The target is a DUF1652 domain-containing protein from Stutzerimonas, and the binder is an antibody Fv, a heavy-chain variable domain paired with a light-chain one. The structures and the binding effects described here all come from computation, not experiment, and may be mistaken.

Target sequence: MPITFKMASAIVETAFTPLSCRCSHDLSSARIRIYDAATGEPRLLVAGIQMSGFGTAKAVSKLIGELRHELTVVSLYTSLHQPSRLNSD

Starting design: VH: EVQLQQSGPELVKPGASVKISCKASGYTFTDDNMNWVKQSHGKSLEWIGDIDPDTGKISYNQKFKARATLTVDKSSSTAYMELRSLTSEDSAVYYCVKAILVDDFPFFMDVWGTGTTVTVSS VL: DIVMTQSPASLAVSLGQRATISCRASKSLSNGGNILVHWYQQKPGQPPKLLIYLAKNLESGVPVRFSGSGSGTDFTLNIHPVEEEDVATYYCQHSSERPFTFGSGTKLEIK

Co-folded model of the target and the binder:
């Protein structure tokens, strides 16, 4: 069954505890911000995510896996990396 | 509208088996997990197991593993639960439940079936 | 198995007042899973219905007078103000590991 963006977002936002995660979207794409809960310091910003990535439980599971991978890459280059790898914001 | 329509009530003798059907409609059957839950005396809820209709992967509650079998028929969008070697303690309402499963966890049961009452006679 | 201890077993509340239902997990739920608790409402003669998912998120169509909170081992469902249609049994459930288990239920009545 298709799931709502609200439900999909809630699932994604819980997957990165103790980090905070916030999902938002416009008409055609979504954005995800992962940041330190206490300081607000950005850890990962991803834009341009297709809305279909939030449409089913299986799609959301794949999305979470990709975000976890990206967080690992960003943490390896912490002194050299911007919070977002996409430069779209 | 998502609907899970279950087969009708069953009256069976001790030692017999029952096979309950659950026909899904209103969504793509292979997209979500199917769970089975037992409700005893209109109160206690117990998870029996789940099946991924896409892959056929099954997980059982150890309490039921020896006596329960979960199957699916993709072509009819129907899930089945067979429970064998019935005793009076198996008298209950059985629900199929669609669940959203992410990363094997977390998942929550978002749509419940109509329920099937099983009565095991003495 | 994780045991979900739900209290009280029954609760009688005047219309317009607050109902508070507690659920405690027998061990700390694992990383990310410390909010993997869900609440179901079962009205007489009906199947259970998802009310709150992931501790605090209201399912579509659920009135805002329902709220959920908690983490770790302690979780709470609040209903304020209580209305006639809230007469039901409420169950918590965890999904942090298999087997998934439910609380024993709390029957809400209007006094």
């Amino acid at each position: 069954m298709p799931i709502t963006f609200k439900m999909a977002s809630a699932i994604v936002e819980t997957a990165f505890t103790p980090l905070s995660c916030r999902c938002s979207h416009d008409l055609s794409s979504a954005r995800i911000r992962i940041y330190d809960a206490a300081t607000g310091e950005p850890r990962l910003l991803v834009a341009g995510i297709q809305m279909s990535g939030f449409g089913t439980a299986k799609a959301v599971s794949k999305l979470i896996g990709e975000l976890r991978h990206e967080l690992t890459v960003v943490s390896l280059y912490t002194s050299l990396h911007q919070p977002s790898r996409l430069n779209s914001d | 509208e998502v609907q899970l329509q279950q087969s009708g009530p069953e009256l069976v003798k001790p030692g017999a088996s029952v096979k309950i059907s659950c026909k899904a409609s209103g969504y793509t059957f292979t997209d979500d997990n199917m769970n089975w839950v037992k409700q005893s005396h209109g109160k206690s809820l117990e998870w029996i197991g789940d099946i991924d209709p896409d892959t056929g992967k099954i997980s059982y509650n150890q309490k039921f593993k020896a006596r329960a079998t979960l199957t699916v028929d993709k072509s009819s969008s129907t899930a089945y639960m067979e429970l064998r070697s019935l005793t009076s303690e198996d008298s209950a309402v059985y629900y199929c439940v669609k669940a959203i499963l992410v990363d094997d966890f977390p998942f929550f049961m978002d749509v419940w079936g109509t329920g099937t009452t099983v009565t095991v006679s003495s | 198995d994780i045991v979900m201890t739900q209290s009280p077993a029954s609760l009688a509340v005047s219309l317009g007042q607050r109902a508070t239902i507690s659920c405690r997990a027998s061990k700390s739920l694992s990383n990310g899973g410390n909010i993997l608790v869900h609440w179901y409402q079962q009205k007489p003669g009906q199947p259970p219905k998802l009310l709150i998912y992931l501790a605090k998120n209201l399912e579509s169509g659920v009135p805002v007078r329902f709220s959920g909170s908690g983490s770790g081992t302690d979780f709470t469902l609040n209903i304020h103000p209580v209305e006639e249609e809230d007469v039901a049994t409420y169950y918590c459930q965890h999904s942090s590991e298999r087997p998934f288990t439910f609380g024993s239920g709390t029957k809400l009545e209007i006094k």

Residues are numbered sequentially along each chain. In the starting model, the binder sat across two target helices and the loop at the target's N-terminus. Heavy-chain CDR-H3 supplied much of the nonpolar contact: V102 lay against target I11, A57, V60 and S61, F108 against M7 and I11, and I100 against I3. In the same loop, D103 hydrogen-bonded to target S61 and formed a salt bridge with R68. Heavy-chain D52 and D54 both paired with target K58, while V2, Y27, D32 and K98 gathered around M1. On the light chain, L54 covered target A10, I11 and T14, Y53 rested on M7, I35 touched T14, and the backbone of L58 hydrogen-bonded to K6. This design was the first parent sequence.

## Mutant 1: light-chain 31 and 54

This mutant carried two light-chain changes, N to T at position 31 and L to D at position 54. Together they were predicted to be severely damaging, and the parent sequence was kept. N31, in CDR-L1, had no lasting contact with the target. L54, in CDR-L2, covered target A10, I11 and T14. The model could not place the mutant reliably, so its new contacts are unknown. A likely reason is that D54 put a negative charge against a largely nonpolar patch, though the pair was not separated.

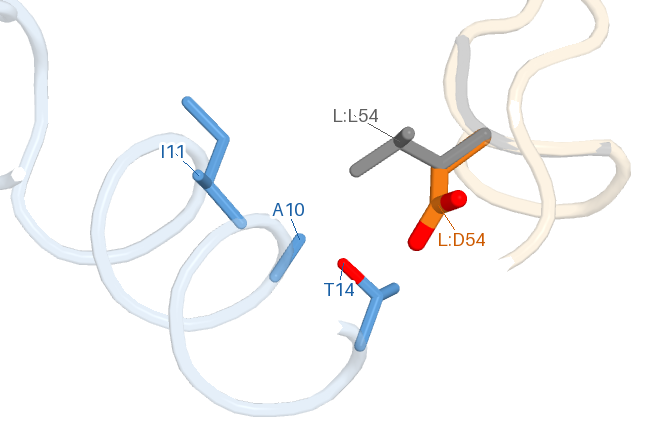
Light-chain L54D laid onto the earlier design's pose, with the old side chain in gray, the new one in orange and target residues A10, I11 and T14 in blue. Each close-up shows one of several predicted models, with close polar atoms joined by dashes; the text goes by what most predictions agree on, which may be fewer bonds.

## Mutant 2: heavy-chain 28, 32, 100 and 103

Four heavy-chain changes were made: T to I at position 28, D to V at position 32, I to W at position 100 and D to R at position 103. The set was computed to be highly unfavorable and was not carried forward. In the parent sequence, T28 made only slight contact with target M1, the D32 side chain hydrogen-bonded to the M1 backbone, I100 rested on I3, and D103 engaged S61 and R68. No trustworthy arrangement emerged for the mutant. One plausible contributor is R103, which would have brought a positive charge toward the positively charged R68.

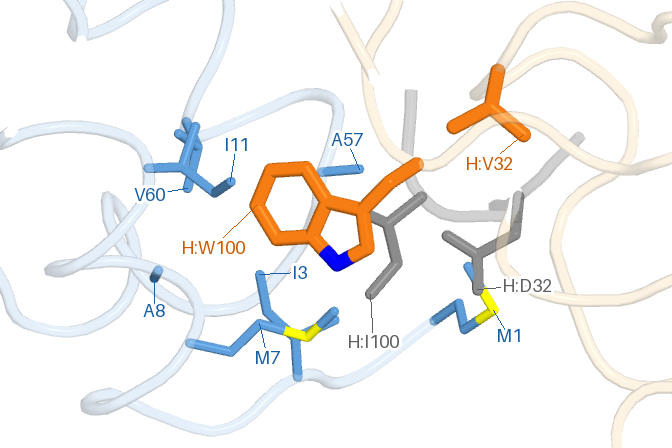
Heavy-chain I100W and D32V, shown with target residues M1, I3, M7, A8, I11, A57 and V60.

## Mutant 3: light-chain 53 and 58

Here the light chain changed from Y to T at position 53 and from L to I at position 58. Binding was predicted to diminish greatly, so the parent sequence stood. Y53, a framework residue beside CDR-L2, had rested on target M7, and the backbone of L58 had hydrogen-bonded to K6. The mutant's contacts could not be read with confidence. Threonine is much smaller than tyrosine and has no ring, so lost cover over M7 may have mattered; the share due to L58I is unknown.

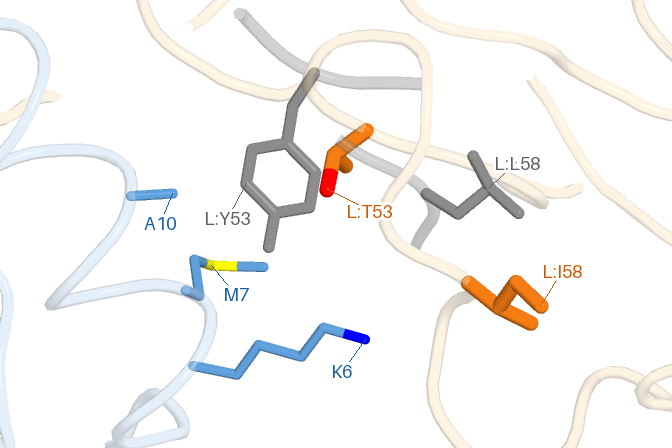
Light-chain Y53T and L58I, shown with target residues K6, M7 and A10.

## Mutant 4: heavy-chain 103 and light-chain 53

This mutant combined heavy-chain D to E at position 103 with light-chain Y to K at position 53. It was predicted to be severely damaging, and neither change was kept. D103 had bonded to target S61 and R68, and Y53 had covered M7. Glutamate keeps the negative charge, while lysine replaces an aromatic ring with a flexible, positively charged chain. That second swap suits a nonpolar contact with M7 poorly and may explain the result, but the model gave no dependable pose to check this against.

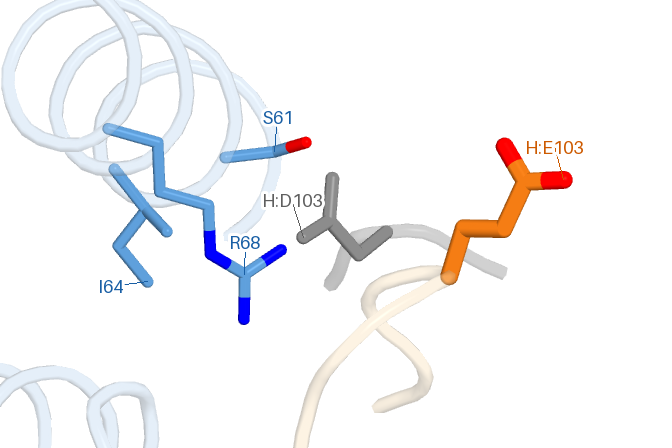
Heavy-chain D103E, shown with target residues S61, I64 and R68.

## Mutant 5: heavy-chain 52 and 106

Two heavy-chain changes were introduced, D to Q at position 52 and P to F at position 106. The pair was predicted to boost binding, and both changes entered the parent sequence. D52, in CDR-H2, lost its salt bridge with target K58, as the uncharged Q52 made no lasting contact. In CDR-H3, P106 had touched nothing steadily, whereas F106 lay against I11, T14 and A15. The new aromatic surface probably outweighed the lost charge pair, although the two effects were not tested apart.

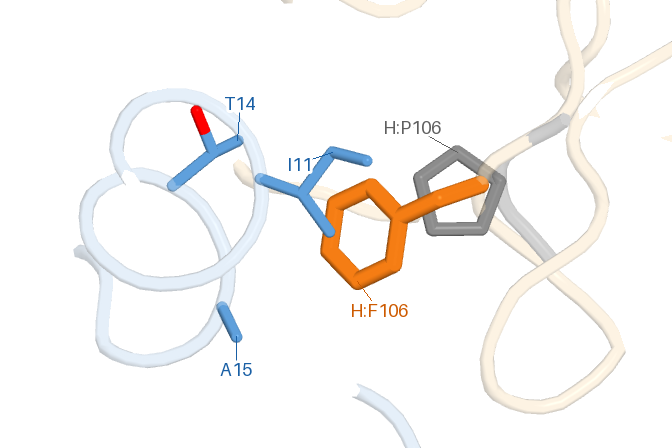
Heavy-chain P106F, shown with target residues I11, T14 and A15.

## Mutant 6: heavy-chain 103

A single heavy-chain change was made, D to L at position 103. It was computed to be favorable and joined the parent sequence. Because it was made alone, the predicted gain belongs to it. D103 had held a hydrogen bond to target S61 and a salt bridge with R68; L103 gave up both and rested on I64 instead. The likely lesson is that nonpolar contact with the isoleucine was worth more here than the polar pairing it replaced.

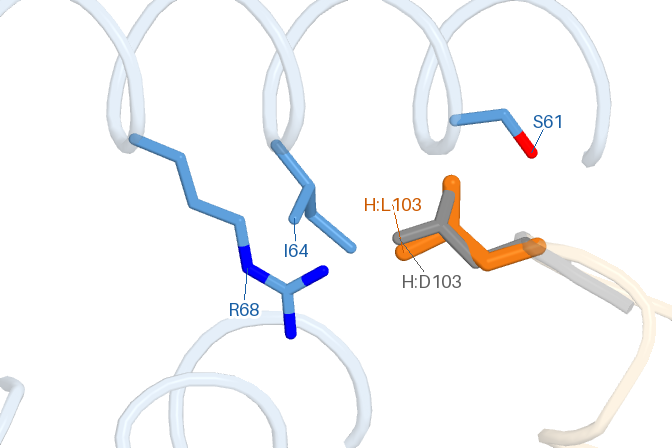
Heavy-chain D103L, shown with target residues S61, I64 and R68.

## Mutant 7: heavy-chain 26 and 102, light-chain 54

The changes were G to R at position 26 and V to T at position 102 in the heavy chain, with L to I at position 54 in the light chain. This set was predicted to diminish binding drastically, and the parent sequence was retained. G26 had shared a backbone-to-backbone hydrogen bond with target M1, V102 had filled the space around I11, A57, V60 and S61, and L54 had covered A10 and I11. The new interface was not resolved reliably. V102T, which put a hydroxyl into a mostly nonpolar pocket, is one possible cause among three.

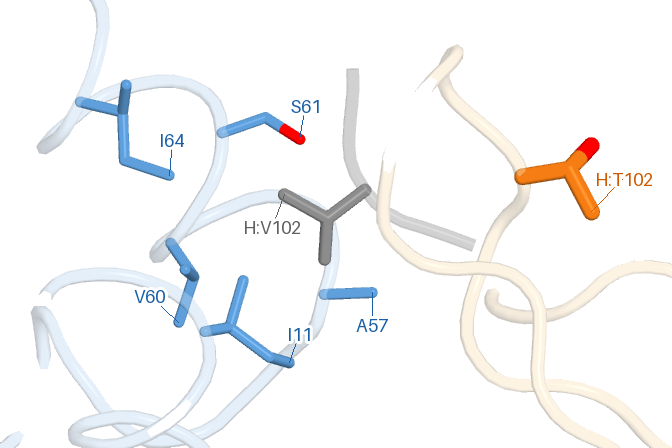
Heavy-chain V102T laid onto the earlier design's pose, with target residues I11, A57, V60, S61 and I64.

## Mutant 8: heavy-chain 32 and 106, light-chain 53 and 54

This mutant took D to H at position 32 and F to V at position 106 in the heavy chain, plus Y to D at position 53 and L to R at position 54 in the light chain. The combination was computed to be extremely unfavorable and was dropped. D32 now only grazed target A57, but F106 lay on I11, T14 and A15, Y53 on M7, and L54 on A10 and I11. No firm pose was found. The set shrank one nonpolar contact and put charges at two others, a probable but unseparated cause.

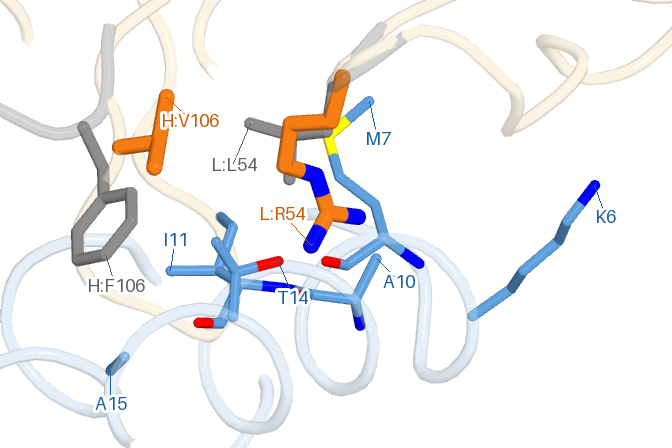
Heavy-chain F106V and light-chain L54R laid onto the earlier design's pose, with target residues K6, M7, A10, I11, T14 and A15.

## Mutant 9: light-chain 31 and 53

The light chain changed from N to Y at position 31 and from Y to W at position 53. The pair was predicted to be damaging, though not drastically, and the parent sequence was unchanged. Locally, contacts grew: Y31 reached target T14, and W53 covered K6, M7 and A10. Elsewhere, heavy-chain F106 lost A15 and light-chain L54 lost both A10 and I11, while heavy-chain D54 gained contact with K58 and light-chain N34 a hydrogen bond to T14. The larger rings may have displaced their neighbors, but the contacts do not settle the matter.

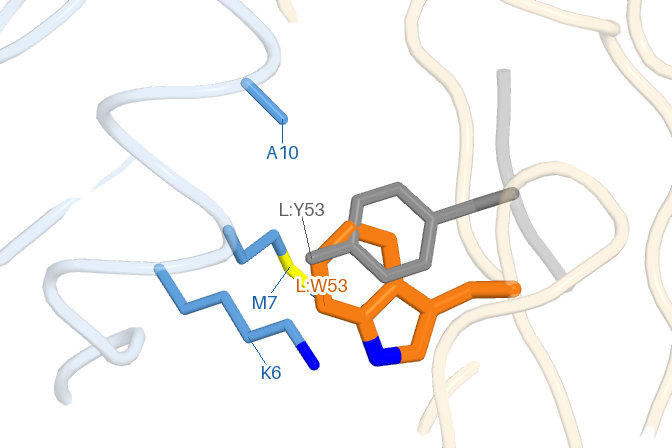
Light-chain Y53W, shown with target residues K6, M7 and A10.

## Mutant 10: heavy-chain 26 and 32, light-chain 34 and 53

Four changes came together: heavy-chain G to W at position 26 and D to V at position 32, and light-chain N to L at position 34 and Y to Q at position 53. They were predicted to be severely damaging, and none was adopted. G26 had bonded through its backbone to target M1, and Y53 had covered M7; D32 made only slight contact, and N34 none that lasted. The mutant could not be placed confidently. Replacing the ring at 53 with a polar chain may have contributed, as may the bulk added at 26.

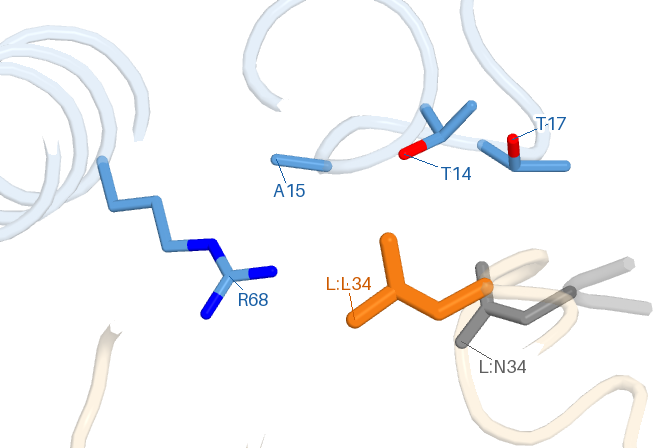
Light-chain N34L, shown with target residues T14, A15, T17 and R68.

## Mutant 11: heavy-chain 101 and 108, light-chain 31

This mutant carried heavy-chain L to Q at position 101 and F to L at position 108, with light-chain N to Y at position 31. The set was predicted to be advantageous and became the new parent sequence. Q101 made only slight contact with target A57 and S61, L108 kept M7 but lost I11, and Y31 made no lasting contact. The larger shift was at unchanged heavy-chain F105, which now lay on I11, A15 and I64, while F106 lost T14 and A15 and light-chain L54 lost I11. The smaller L108 may have let the loop resettle, but no single change can be credited.

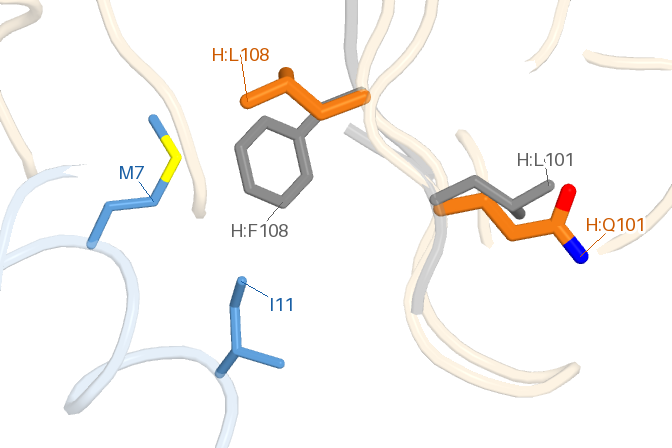
Heavy-chain F108L and L101Q, shown with target residues M7 and I11.

## Mutant 12: heavy-chain 105 and 108, light-chain 57 and 58

The heavy chain changed from F to Y at position 105 and from L to V at position 108, and the light chain from N to G at position 57 and from L to S at position 58. Together these were computed to be highly unfavorable, leaving the parent sequence in place. F105 had covered target I11, A15 and I64; Y105 hydrogen-bonded to R68 instead. V108 still touched M7, G57 lost a slight contact with K6 and A10, and the S58 backbone bonded to K6. Heavy-chain D54 regained its salt bridge with K58, and light-chain L54 its contact with I11. The lost nonpolar cover at 105 is the likeliest explanation, though not an isolated one.

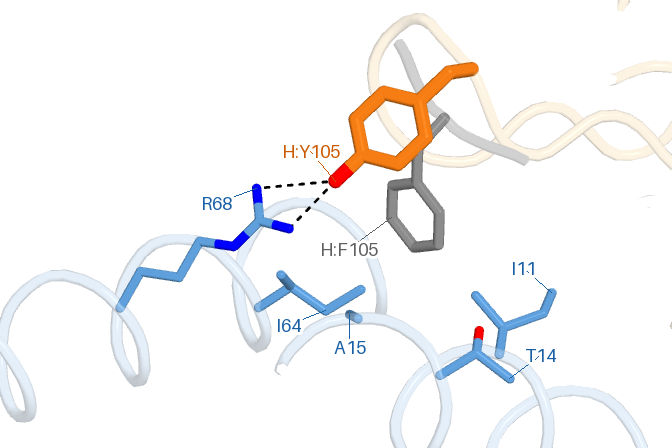
Heavy-chain F105Y, shown with target residues I11, T14, A15, I64 and R68.

## Mutant 13: heavy-chain 27, light-chain 33, 57 and 59

This mutant combined heavy-chain Y to I at position 27 with light-chain G to L at position 33, N to Q at position 57 and E to V at position 59. The set was predicted to be tolerated, with binding about level, and the parent sequence was left as it was. Y27 had rested on target M1, and I27 did not. The light-chain residues made only slight contacts before and after. Heavy-chain V2 also lost M1 and L108 lost M7, while D110 gained M1. These positions may simply carry little weight, though opposing effects could have canceled.

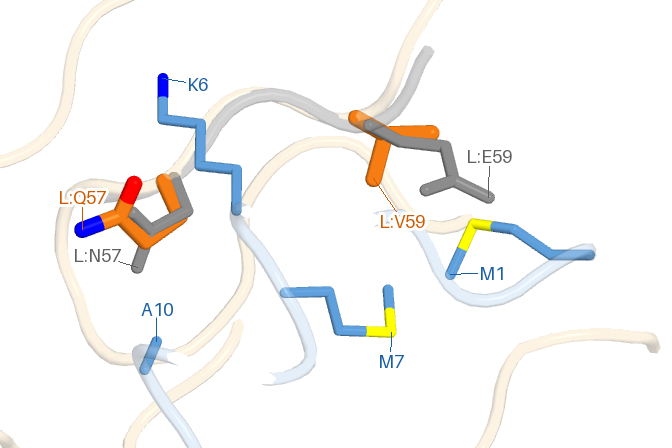
Light-chain N57Q and E59V, shown with target residues M1, K6, M7 and A10.

## Mutant 14: heavy-chain 32, light-chain 53 and 60

The changes were heavy-chain D to E at position 32, and light-chain Y to L at position 53 and S to G at position 60. Binding was predicted to diminish plainly, and the parent sequence was kept. E32 gained contact with target M1, where D32 had made little. The Y53 side chain had hydrogen-bonded to the M7 backbone as well as covering M7; L53 kept only the cover. G60 lost a slight contact with T4. Losing the tyrosine's ring and hydroxyl is a reasonable suspect within the set.

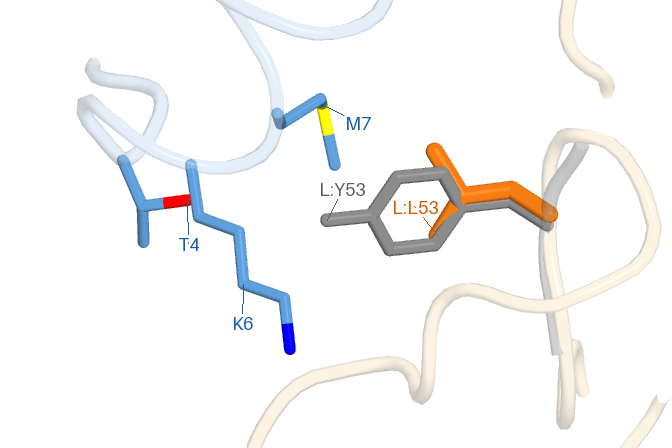
Light-chain Y53L, shown with target residues T4, K6 and M7.

## Mutant 15: heavy-chain 33 and 52, light-chain 34 and 53

Four changes were made: heavy-chain N to T at position 33 and Q to D at position 52, and light-chain N to A at position 34 and Y to W at position 53. The combination was computed to be favorable and was carried forward. D52 restored the salt bridge with target K58, and W53 spread over K6, M7 and A10, giving up the tyrosine's hydrogen bond. T33 made no lasting contact, and A34 only brushed T14. Unchanged light-chain Y31 gained T14, while L54 lost A10. The regained charge pair and wider aromatic surface probably helped, in unknown proportion.

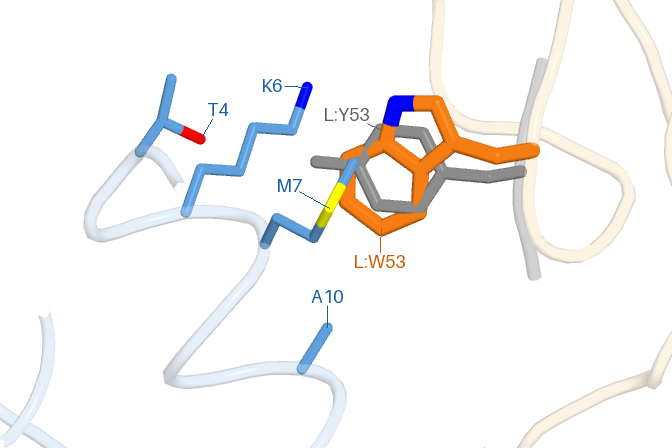
Light-chain Y53W, shown with target residues T4, K6, M7 and A10.

## The final design

This last parent sequence was the best of the series, with binding predicted to be far stronger than that of the starting design.

Final design: VH: EVQLQQSGPELVKPGASVKISCKASGYTFTDDTMNWVKQSHGKSLEWIGDIDPDTGKISYNQKFKARATLTVDKSSSTAYMELRSLTSEDSAVYYCVKAIQVLDFFFLMDVWGTGTTVTVSS VL: DIVMTQSPASLAVSLGQRATISCRASKSLSYGGAILVHWYQQKPGQPPKLLIWLAKNLESGVPVRFSGSGSGTDFTLNIHPVEEEDVATYYCQHSSERPFTFGSGTKLEIK

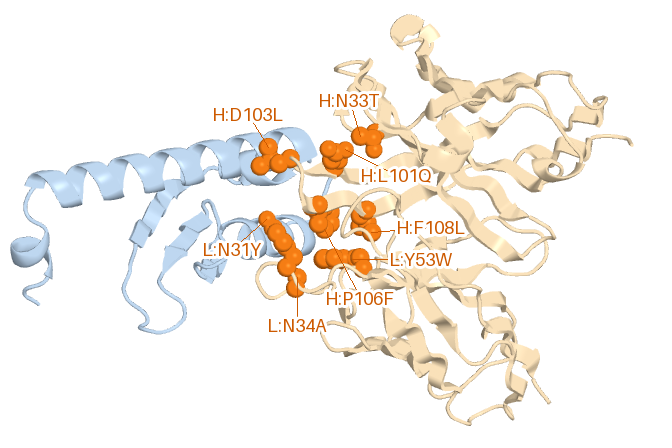
The whole final complex, with the target in pale blue, the binder in pale orange and the side chains that differ from the start as orange spheres.

## What this target wants from a binder

The predictions favored a broad nonpolar surface from CDR-H3 against the target's helices. In the final model, V102 filled the space around I11, A57, V60 and S61, L103 met S61 and I64, F105 covered I11, A15 and I64, and F106 touched I11. Position 103 gave the clearest lesson: leucine, changed alone, outdid aspartate despite the nearby R68. At 105 and 106, phenylalanine looked best, since sets containing F105Y or F106V fared far worse. Position 108 accepted leucine within a successful set; valine appeared only in a failed one.

On the light chain, position 53 seemed to want a large aromatic residue over M7. Sets with T, K, D, Q or L there all fared worse. Tryptophan appeared in one weaker set and one stronger one, so its value probably depends on its neighbors. Y31 could reach T14 and T17, but it too had mixed results. At position 54, sets bringing in D, I or R all failed badly, so leucine is the cautious choice, even though its contacts had faded by the end.

Target K58 called for acidic partners, and D52 and D54 supplied them. Yet a set that removed D52 still improved, so that charge appears helpful rather than essential. Near M1, V2 offered nonpolar contact, and leaving G26 and D32 alone was the safer course, because every set that altered either one fared worse.

The predictions therefore advise against placing charged or polar side chains in the nonpolar patch, and against trimming the aromatic residues that cover it. Most of these lessons come from changes made together, so they are best treated as leads to test one at a time.